Target: ribosomal silencing factor RsfS from Halorhodospira.

Target sequence: MVVEELEQRIRESLDAIKAQDTVAIDVRGRTPVTDLIVVTTGTSRRHVHAVARNLVDEAKAVGLPPLGVEGDEPNSEWVLIDLGDAVVHVMTQESRDFYRLERMWEMDEACASTSSQ

Starting binder sequence: SPYSAELRRKILGLRGIKDPAEIKRRAAEIFLEIAKAPREGESPEEARRRRRLLEIRGEVLTFALINN

All structures and binding effects here come from computation, not experiment.

## Step 1: Position 56

What happens on changing the binder's isoleucine 56 to tyrosine?

Result: The design is less likely to bind, by the model. Ile56, in helix 3, rests against the target's Val33, Leu80 and Val87. Tyrosine keeps these, reaches Ile37 and hydrogen-bonds to His89, but binder residues Arg52 and Val60 lose contacts, suggesting that the larger ring disturbs its neighbours.

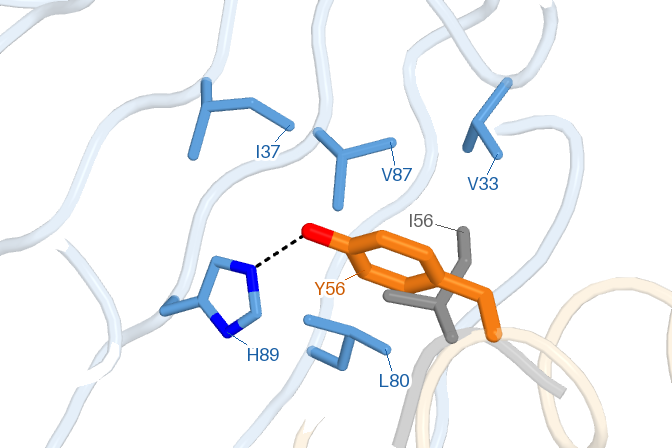
Isoleucine 56 (gray) to tyrosine (orange), with target Val33, Ile37, Leu80, Val87 and His89 in blue. Here and below, any dashes link polar atoms that lie close in one sampled model; the text goes by what most predictions agree on, which may be fewer bonds.

## Step 2: Position 49

Does changing arginine 49 to tyrosine, also in helix 3, help?

Result: Predicted binding is about as likely as before, so the starting design remains the incumbent. Both side chains lie against the target's Leu67, and the ring finds no new partner.

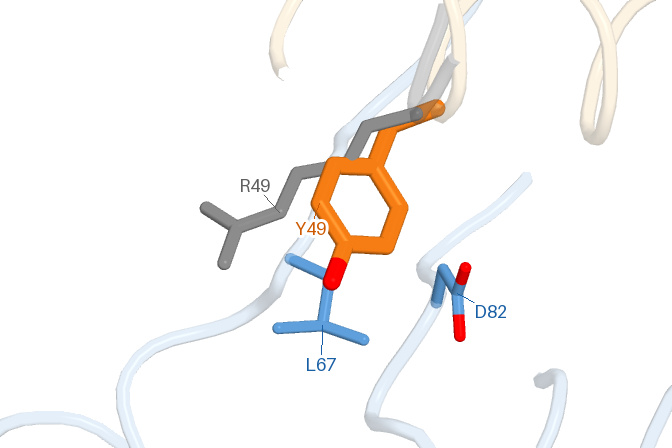
Arginine 49 to tyrosine, near target Leu67 and Asp82.

## Step 3: Position 49

What about reversing the charge, from arginine 49 to glutamate?

Result: The model makes binding far less likely. Arginine touches the target's Leu67, but the variant cannot be placed reliably on the target, so there are no new contacts to explain the drop.

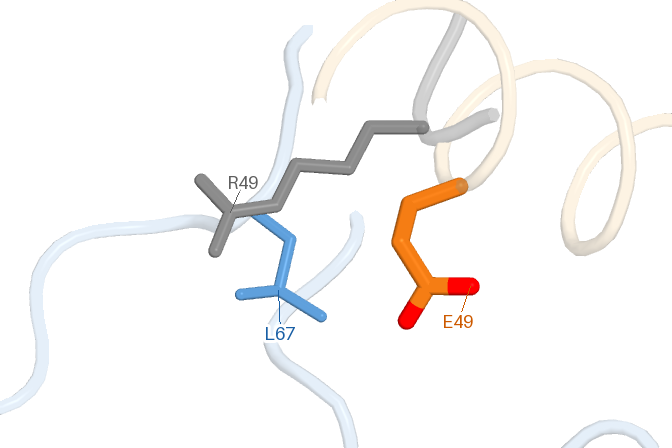
Arginine 49 to glutamate, overlaid on the incumbent's pose beside target Leu67.

## Step 4: Position 57

How does changing arginine 57 to lysine, in helix 3, fare?

Result: More likely to bind by the model, this design becomes the incumbent. Arginine hydrogen-bonds to the target backbone at Glu70 and Trp78 and lies against Trp78 and Leu80. Lysine trades the Glu70 bond for packing and keeps the rest, while the binder's Ser4 also settles against Glu70. A slimmer positive side chain may fit this site better.

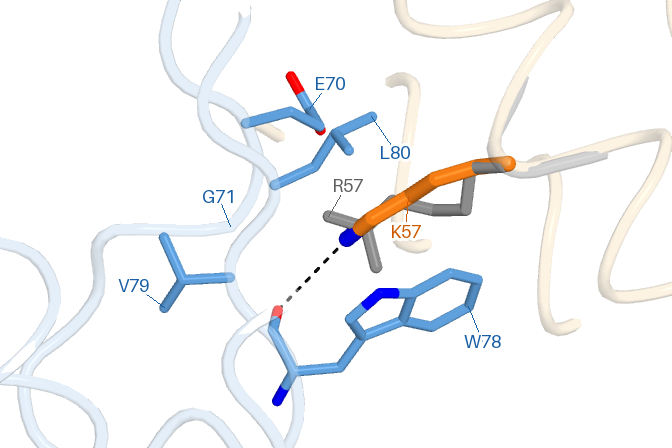
Arginine 57 to lysine, among target Glu70, Trp78 and Leu80.

## Step 5: Positions 8 and 49

What follows from changing both arginine 8 and arginine 49 to phenylalanine?

Result: The predicted chance of binding falls. Arg8, in helix 1, forms a salt bridge with the target's Glu77 and a hydrogen bond to Tyr99; phenylalanine offers only packing against Trp78. Position 49 still meets target Leu67, while binder Leu12 loses target Phe98. The missing polar bonds are a plausible cause, though the two changes are not separated.

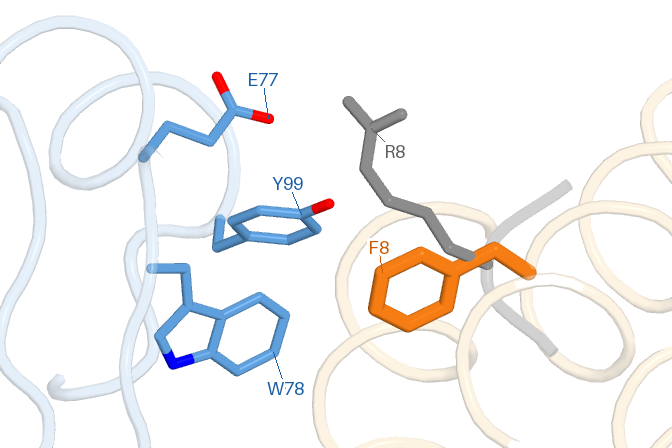
Arginine 8 to phenylalanine, near target Glu77, Trp78 and Tyr99.

## Step 6: Positions 49 and 55

What if arginine 49 to glutamate is paired with glutamate 55 to lysine, both in helix 3?

Result: By the model, binding is more likely, and both changes carry forward. Glu49 keeps the target's Leu67, adds Gly68 and Asp82, and hydrogen-bonds to the Gly68 backbone, despite sharing Asp82's negative charge. Position 55 has no lasting target contact before or after. The contrast with step 3 suggests that Glu49 depends on its setting, which now includes the binder's Lys55 and Lys57.

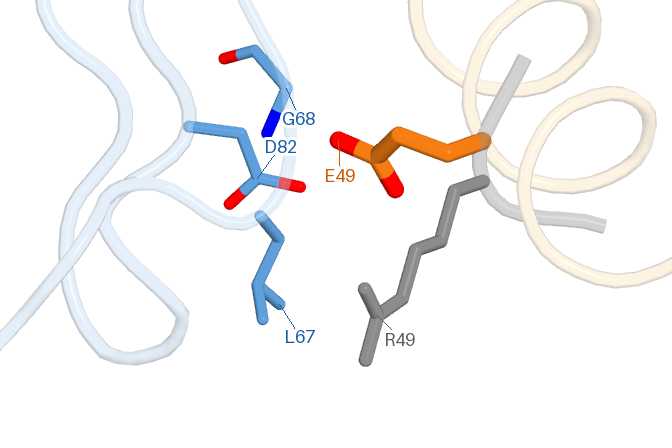
Arginine 49 to glutamate, beside target Leu67, Gly68 and Asp82.

## Step 7: Position 4

What does changing serine 4 to tyrosine do in helix 1?

Result: The variant is more likely to bind, by the model, and takes over as incumbent. Serine touches the target's Glu70, whereas tyrosine lies against Glu77 and Trp78 and hydrogen-bonds to Glu77 and Tyr99. A ring tipped with a hydroxyl seems suited to this partly aromatic, partly polar patch. The binder's Lys57 also gains a salt bridge with target Glu70.

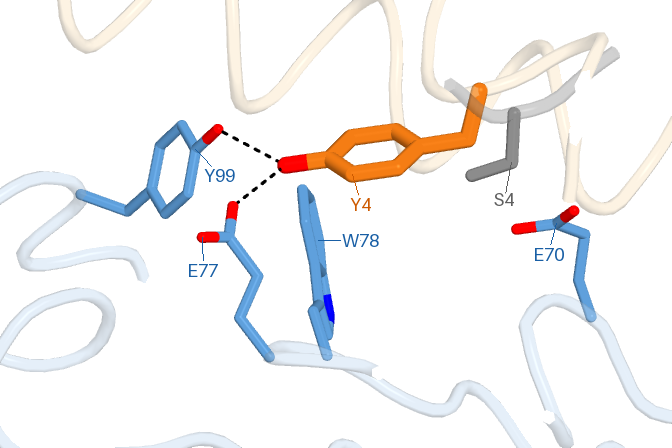
Serine 4 to tyrosine, with target Glu70, Glu77, Trp78 and Tyr99.

## Step 8: Position 64

How does the design respond to changing alanine 64 to glycine, late in helix 3?

Result: It is far less likely to bind, by the model. Alanine's methyl group sits against the target's Tyr99, while glycine only grazes Phe98 and Tyr99. Lost packing and glycine's tendency to loosen helices may both contribute.

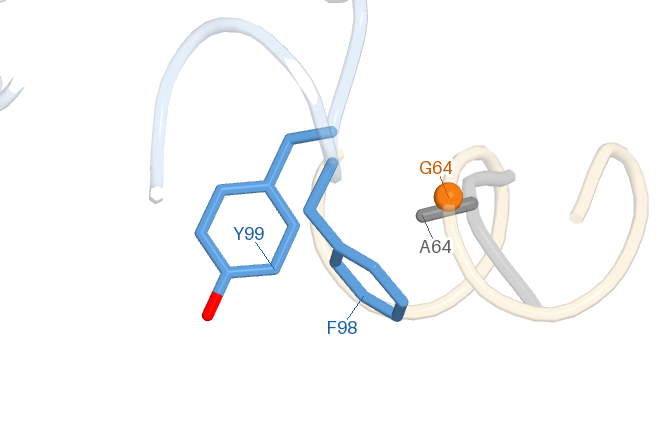
Alanine 64 to glycine, near target Phe98 and Tyr99.

## Step 9: Position 57

What comes of changing lysine 57 to glutamate?

Result: The computed likelihood of binding drops sharply. Lysine pairs with the target's Glu70, bonds to the Trp78 backbone and touches Leu80; the variant has no dependable placement. Repulsion from Glu70 could add to the loss of those interactions.

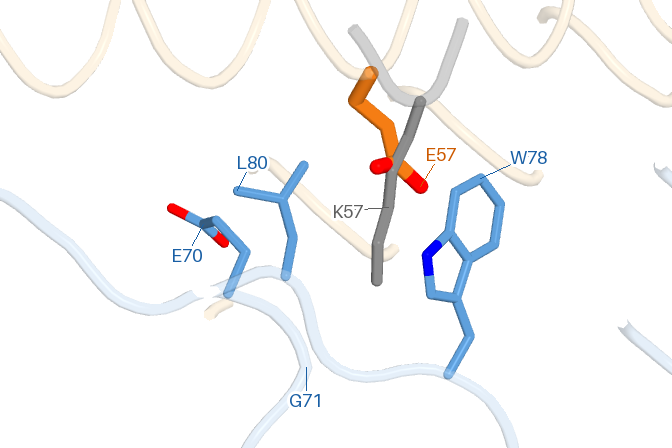
Lysine 57 to glutamate, with target Glu70, Trp78 and Leu80.

## Step 10: Position 57

Would an aromatic change, lysine 57 to phenylalanine, suit the site?

Result: Binding is much less likely in the model, which settles on no trustworthy arrangement. A ring could in principle pack against the target's Trp78 and Leu80, but it cannot supply lysine's salt bridge or hydrogen bond.

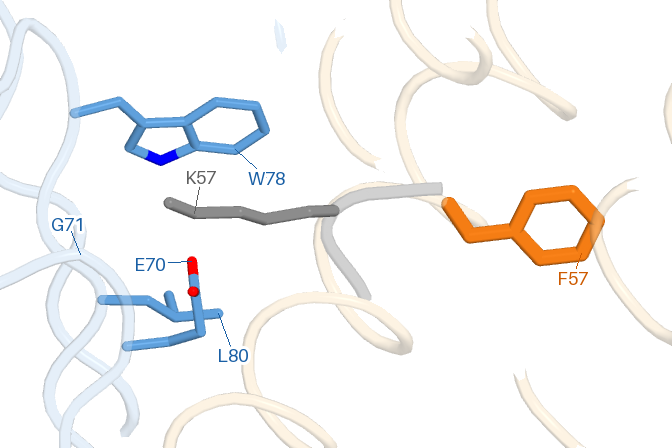
Lysine 57 to phenylalanine, overlaid on the incumbent's pose near target Glu70, Trp78 and Leu80.

## Step 11: Position 49

What happens on returning glutamate 49 to arginine?

Result: The model rates this design less likely to bind. Arginine keeps the target's Leu67 but loses Gly68 and Asp82, and helix 1 gives up bonds to target Glu77. This single change shows that the prediction favors Glu49 over arginine in the present setting.

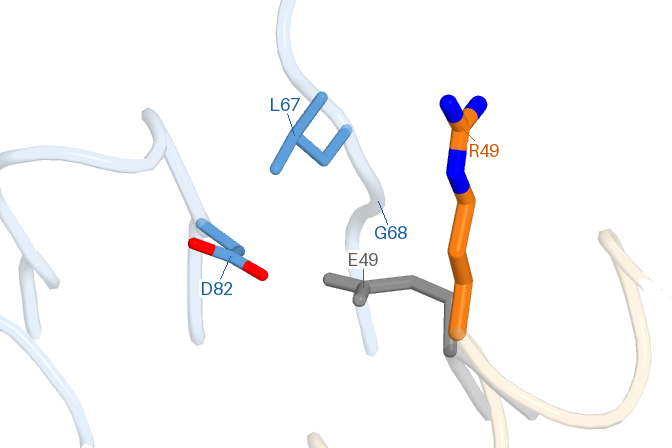
Glutamate 49 to arginine, beside target Leu67, Gly68 and Asp82.

## Step 12: Positions 59 and 64

How do glutamate 59 to isoleucine and alanine 64 to glycine fare together in helix 3?

Result: The pair leaves the design far less likely to bind, by the model. Either residue at 59 only brushes the target's Met104, Gly64 again loses close packing with target Tyr99, and binder Val60 loses its Met104 contact. Given step 8, glycine alone could account for the drop.

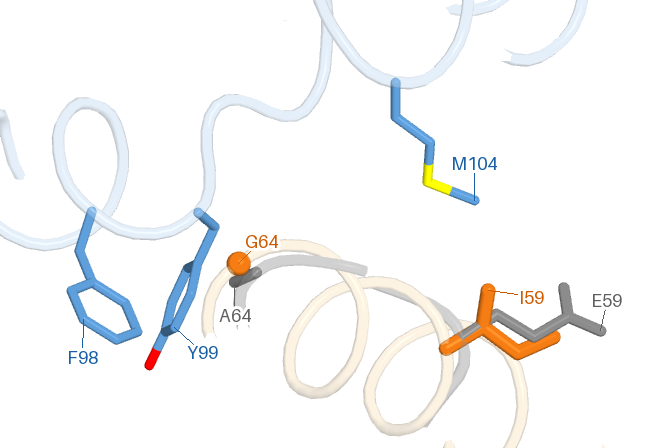
Glutamate 59 to isoleucine and alanine 64 to glycine, with target Phe98, Tyr99 and Met104.

## Step 13: Position 57

Does an aliphatic change, lysine 57 to leucine, help?

Result: Predicted binding becomes far less likely, with no reliable bound structure. Like glutamate and phenylalanine, leucine cannot form a salt bridge with the target's Glu70. Together, the variants suggest that this site needs a long side chain with a positive tip.

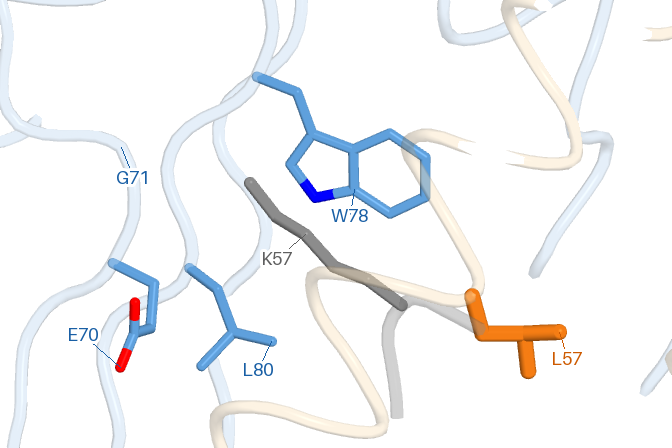
Lysine 57 to leucine, among target Glu70, Trp78 and Leu80.

## Step 14: Position 56

What is the effect of changing isoleucine 56 to glutamate?

Result: By the model, the variant is less likely to bind. Glutamate retains isoleucine's contact with the target's Leu80 and hydrogen-bonds to His89, but the binder's Tyr4, Leu12 and Leu53 lose interactions. As with tyrosine here, a bond to His89 apparently fails to offset losses elsewhere.

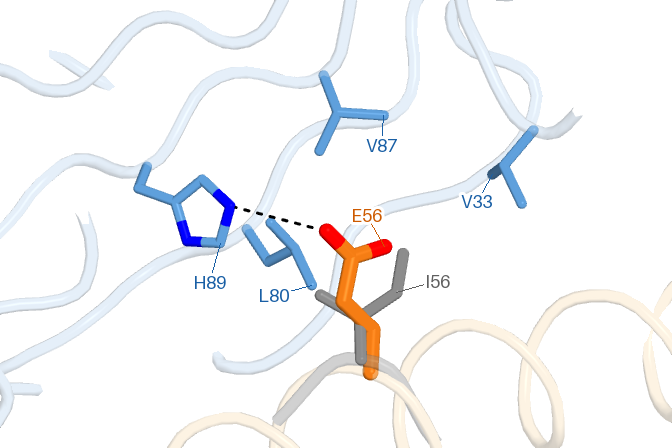
Isoleucine 56 to glutamate, with target Val33, Leu80, Val87 and His89.

## Step 15: Position 8

What about changing arginine 8 to methionine?

Result: The modelled chance of binding declines. Methionine only skims the target's Tyr99, giving up arginine's hydrogen bond there and its salt bridge with Glu77. Phenylalanine lacks the same bonds in step 5, supporting a role for arginine's charged end.

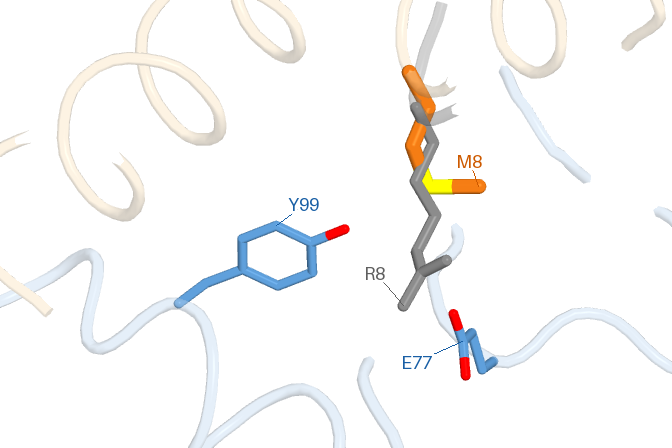
Arginine 8 to methionine, near target Glu77 and Tyr99.

## Step 16: Position 49

What does shortening glutamate 49 to aspartate do?

Result: It makes binding far less likely, by the model. Aspartate touches the target's Leu67 but no longer meets Gly68 or Asp82. Since the charge is unchanged, glutamate's reach probably matters.

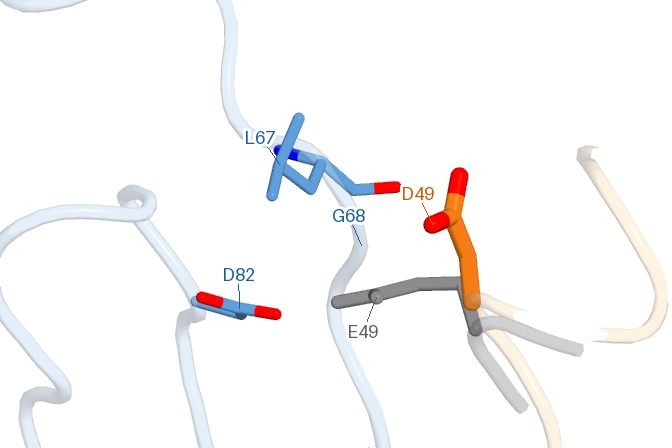
Glutamate 49 to aspartate, beside target Leu67, Gly68 and Asp82.

## Step 17: Positions 12 and 60

What if leucine 12 to glutamate, in helix 1, accompanies valine 60 to serine, in helix 3?

Result: The model finds this design much less likely to bind. Position 12 loses its hold on the target's Phe98. Valine nestles among target Trp78, Tyr99, Leu101 and Met104, of which serine keeps only Trp78. Both changes remove hydrophobic packing, so neither can be singled out.

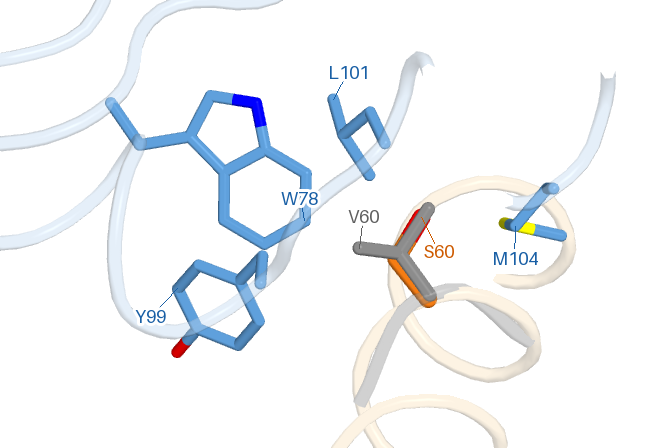
Valine 60 to serine, with target Trp78, Tyr99, Leu101 and Met104.

## Step 18: Position 53

How does changing leucine 53 to tyrosine, in helix 3, turn out?

Result: Binding is far less likely, according to the model. Leucine contacts the target's Gly68, Val69, Glu70, Leu80 and Asp82. Tyrosine loses Val69 but hydrogen-bonds to Asp82 and the Gly68 backbone. Meanwhile, binder Glu49 loses its packing against target Leu67 and Gly68, suggesting that the ring crowds it out.

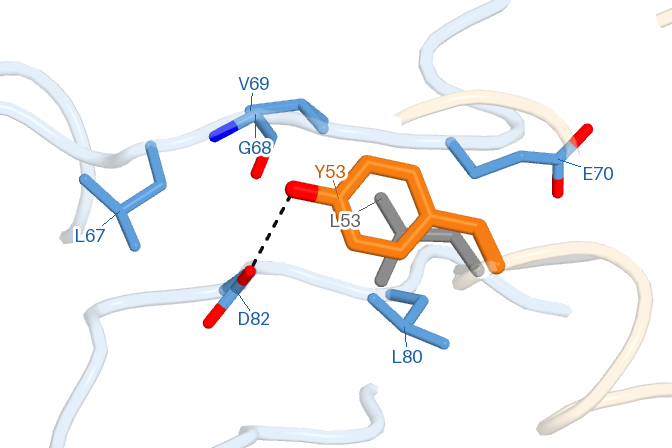
Leucine 53 to tyrosine, among target Gly68, Val69, Glu70, Leu80 and Asp82.

## What the target wants

The best design overall comes from step 7 and is far more likely to bind than the start, by the model. It carries serine 4 to tyrosine, arginine 49 to glutamate, glutamate 55 to lysine and arginine 57 to lysine.

Final binder sequence: SPYYAELRRKILGLRGIKDPAEIKRRAAEIFLEIAKAPREGESPEEARERRRLLKIKGEVLTFALINN

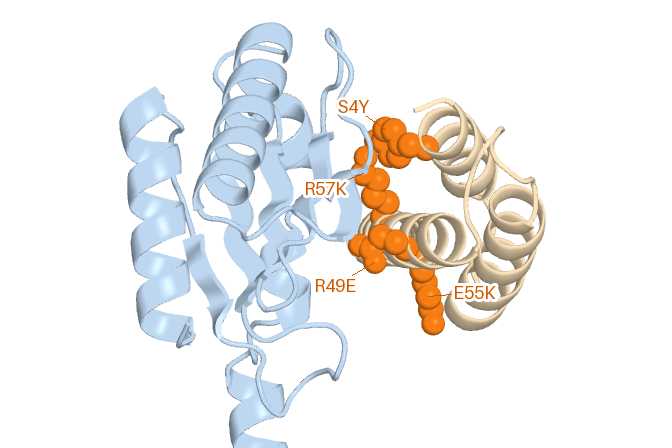
The final complex, with the target pale blue, the binder pale orange and the changed side chains as orange spheres.

The predictions favor a helix 3 face of modestly sized hydrophobic side chains: Leu53 and Ile56 against the target's strands around Leu80, and Val60 and Ala64 against target Tyr99. Beside them, they favor lysine at binder position 57, pairing with target Glu70, and glutamate at 49, reaching target Gly68, although that glutamate's benefit appears only with Lys55 and Lys57 present. In helix 1, they favor Tyr4 and Arg8 bonding to the target's Glu77 and Tyr99, with binder Leu12 resting on target Phe98.

The predictions argue against tyrosine at binder positions 53 or 56, glutamate at 56, aspartate at 49, glycine at 64, polar replacements at 12 and 60 together, and removing the positive charge at 8 or 57. Here, a new hydrogen bond does not by itself make predicted binding more likely, so check what the rest of the interface gives up for it.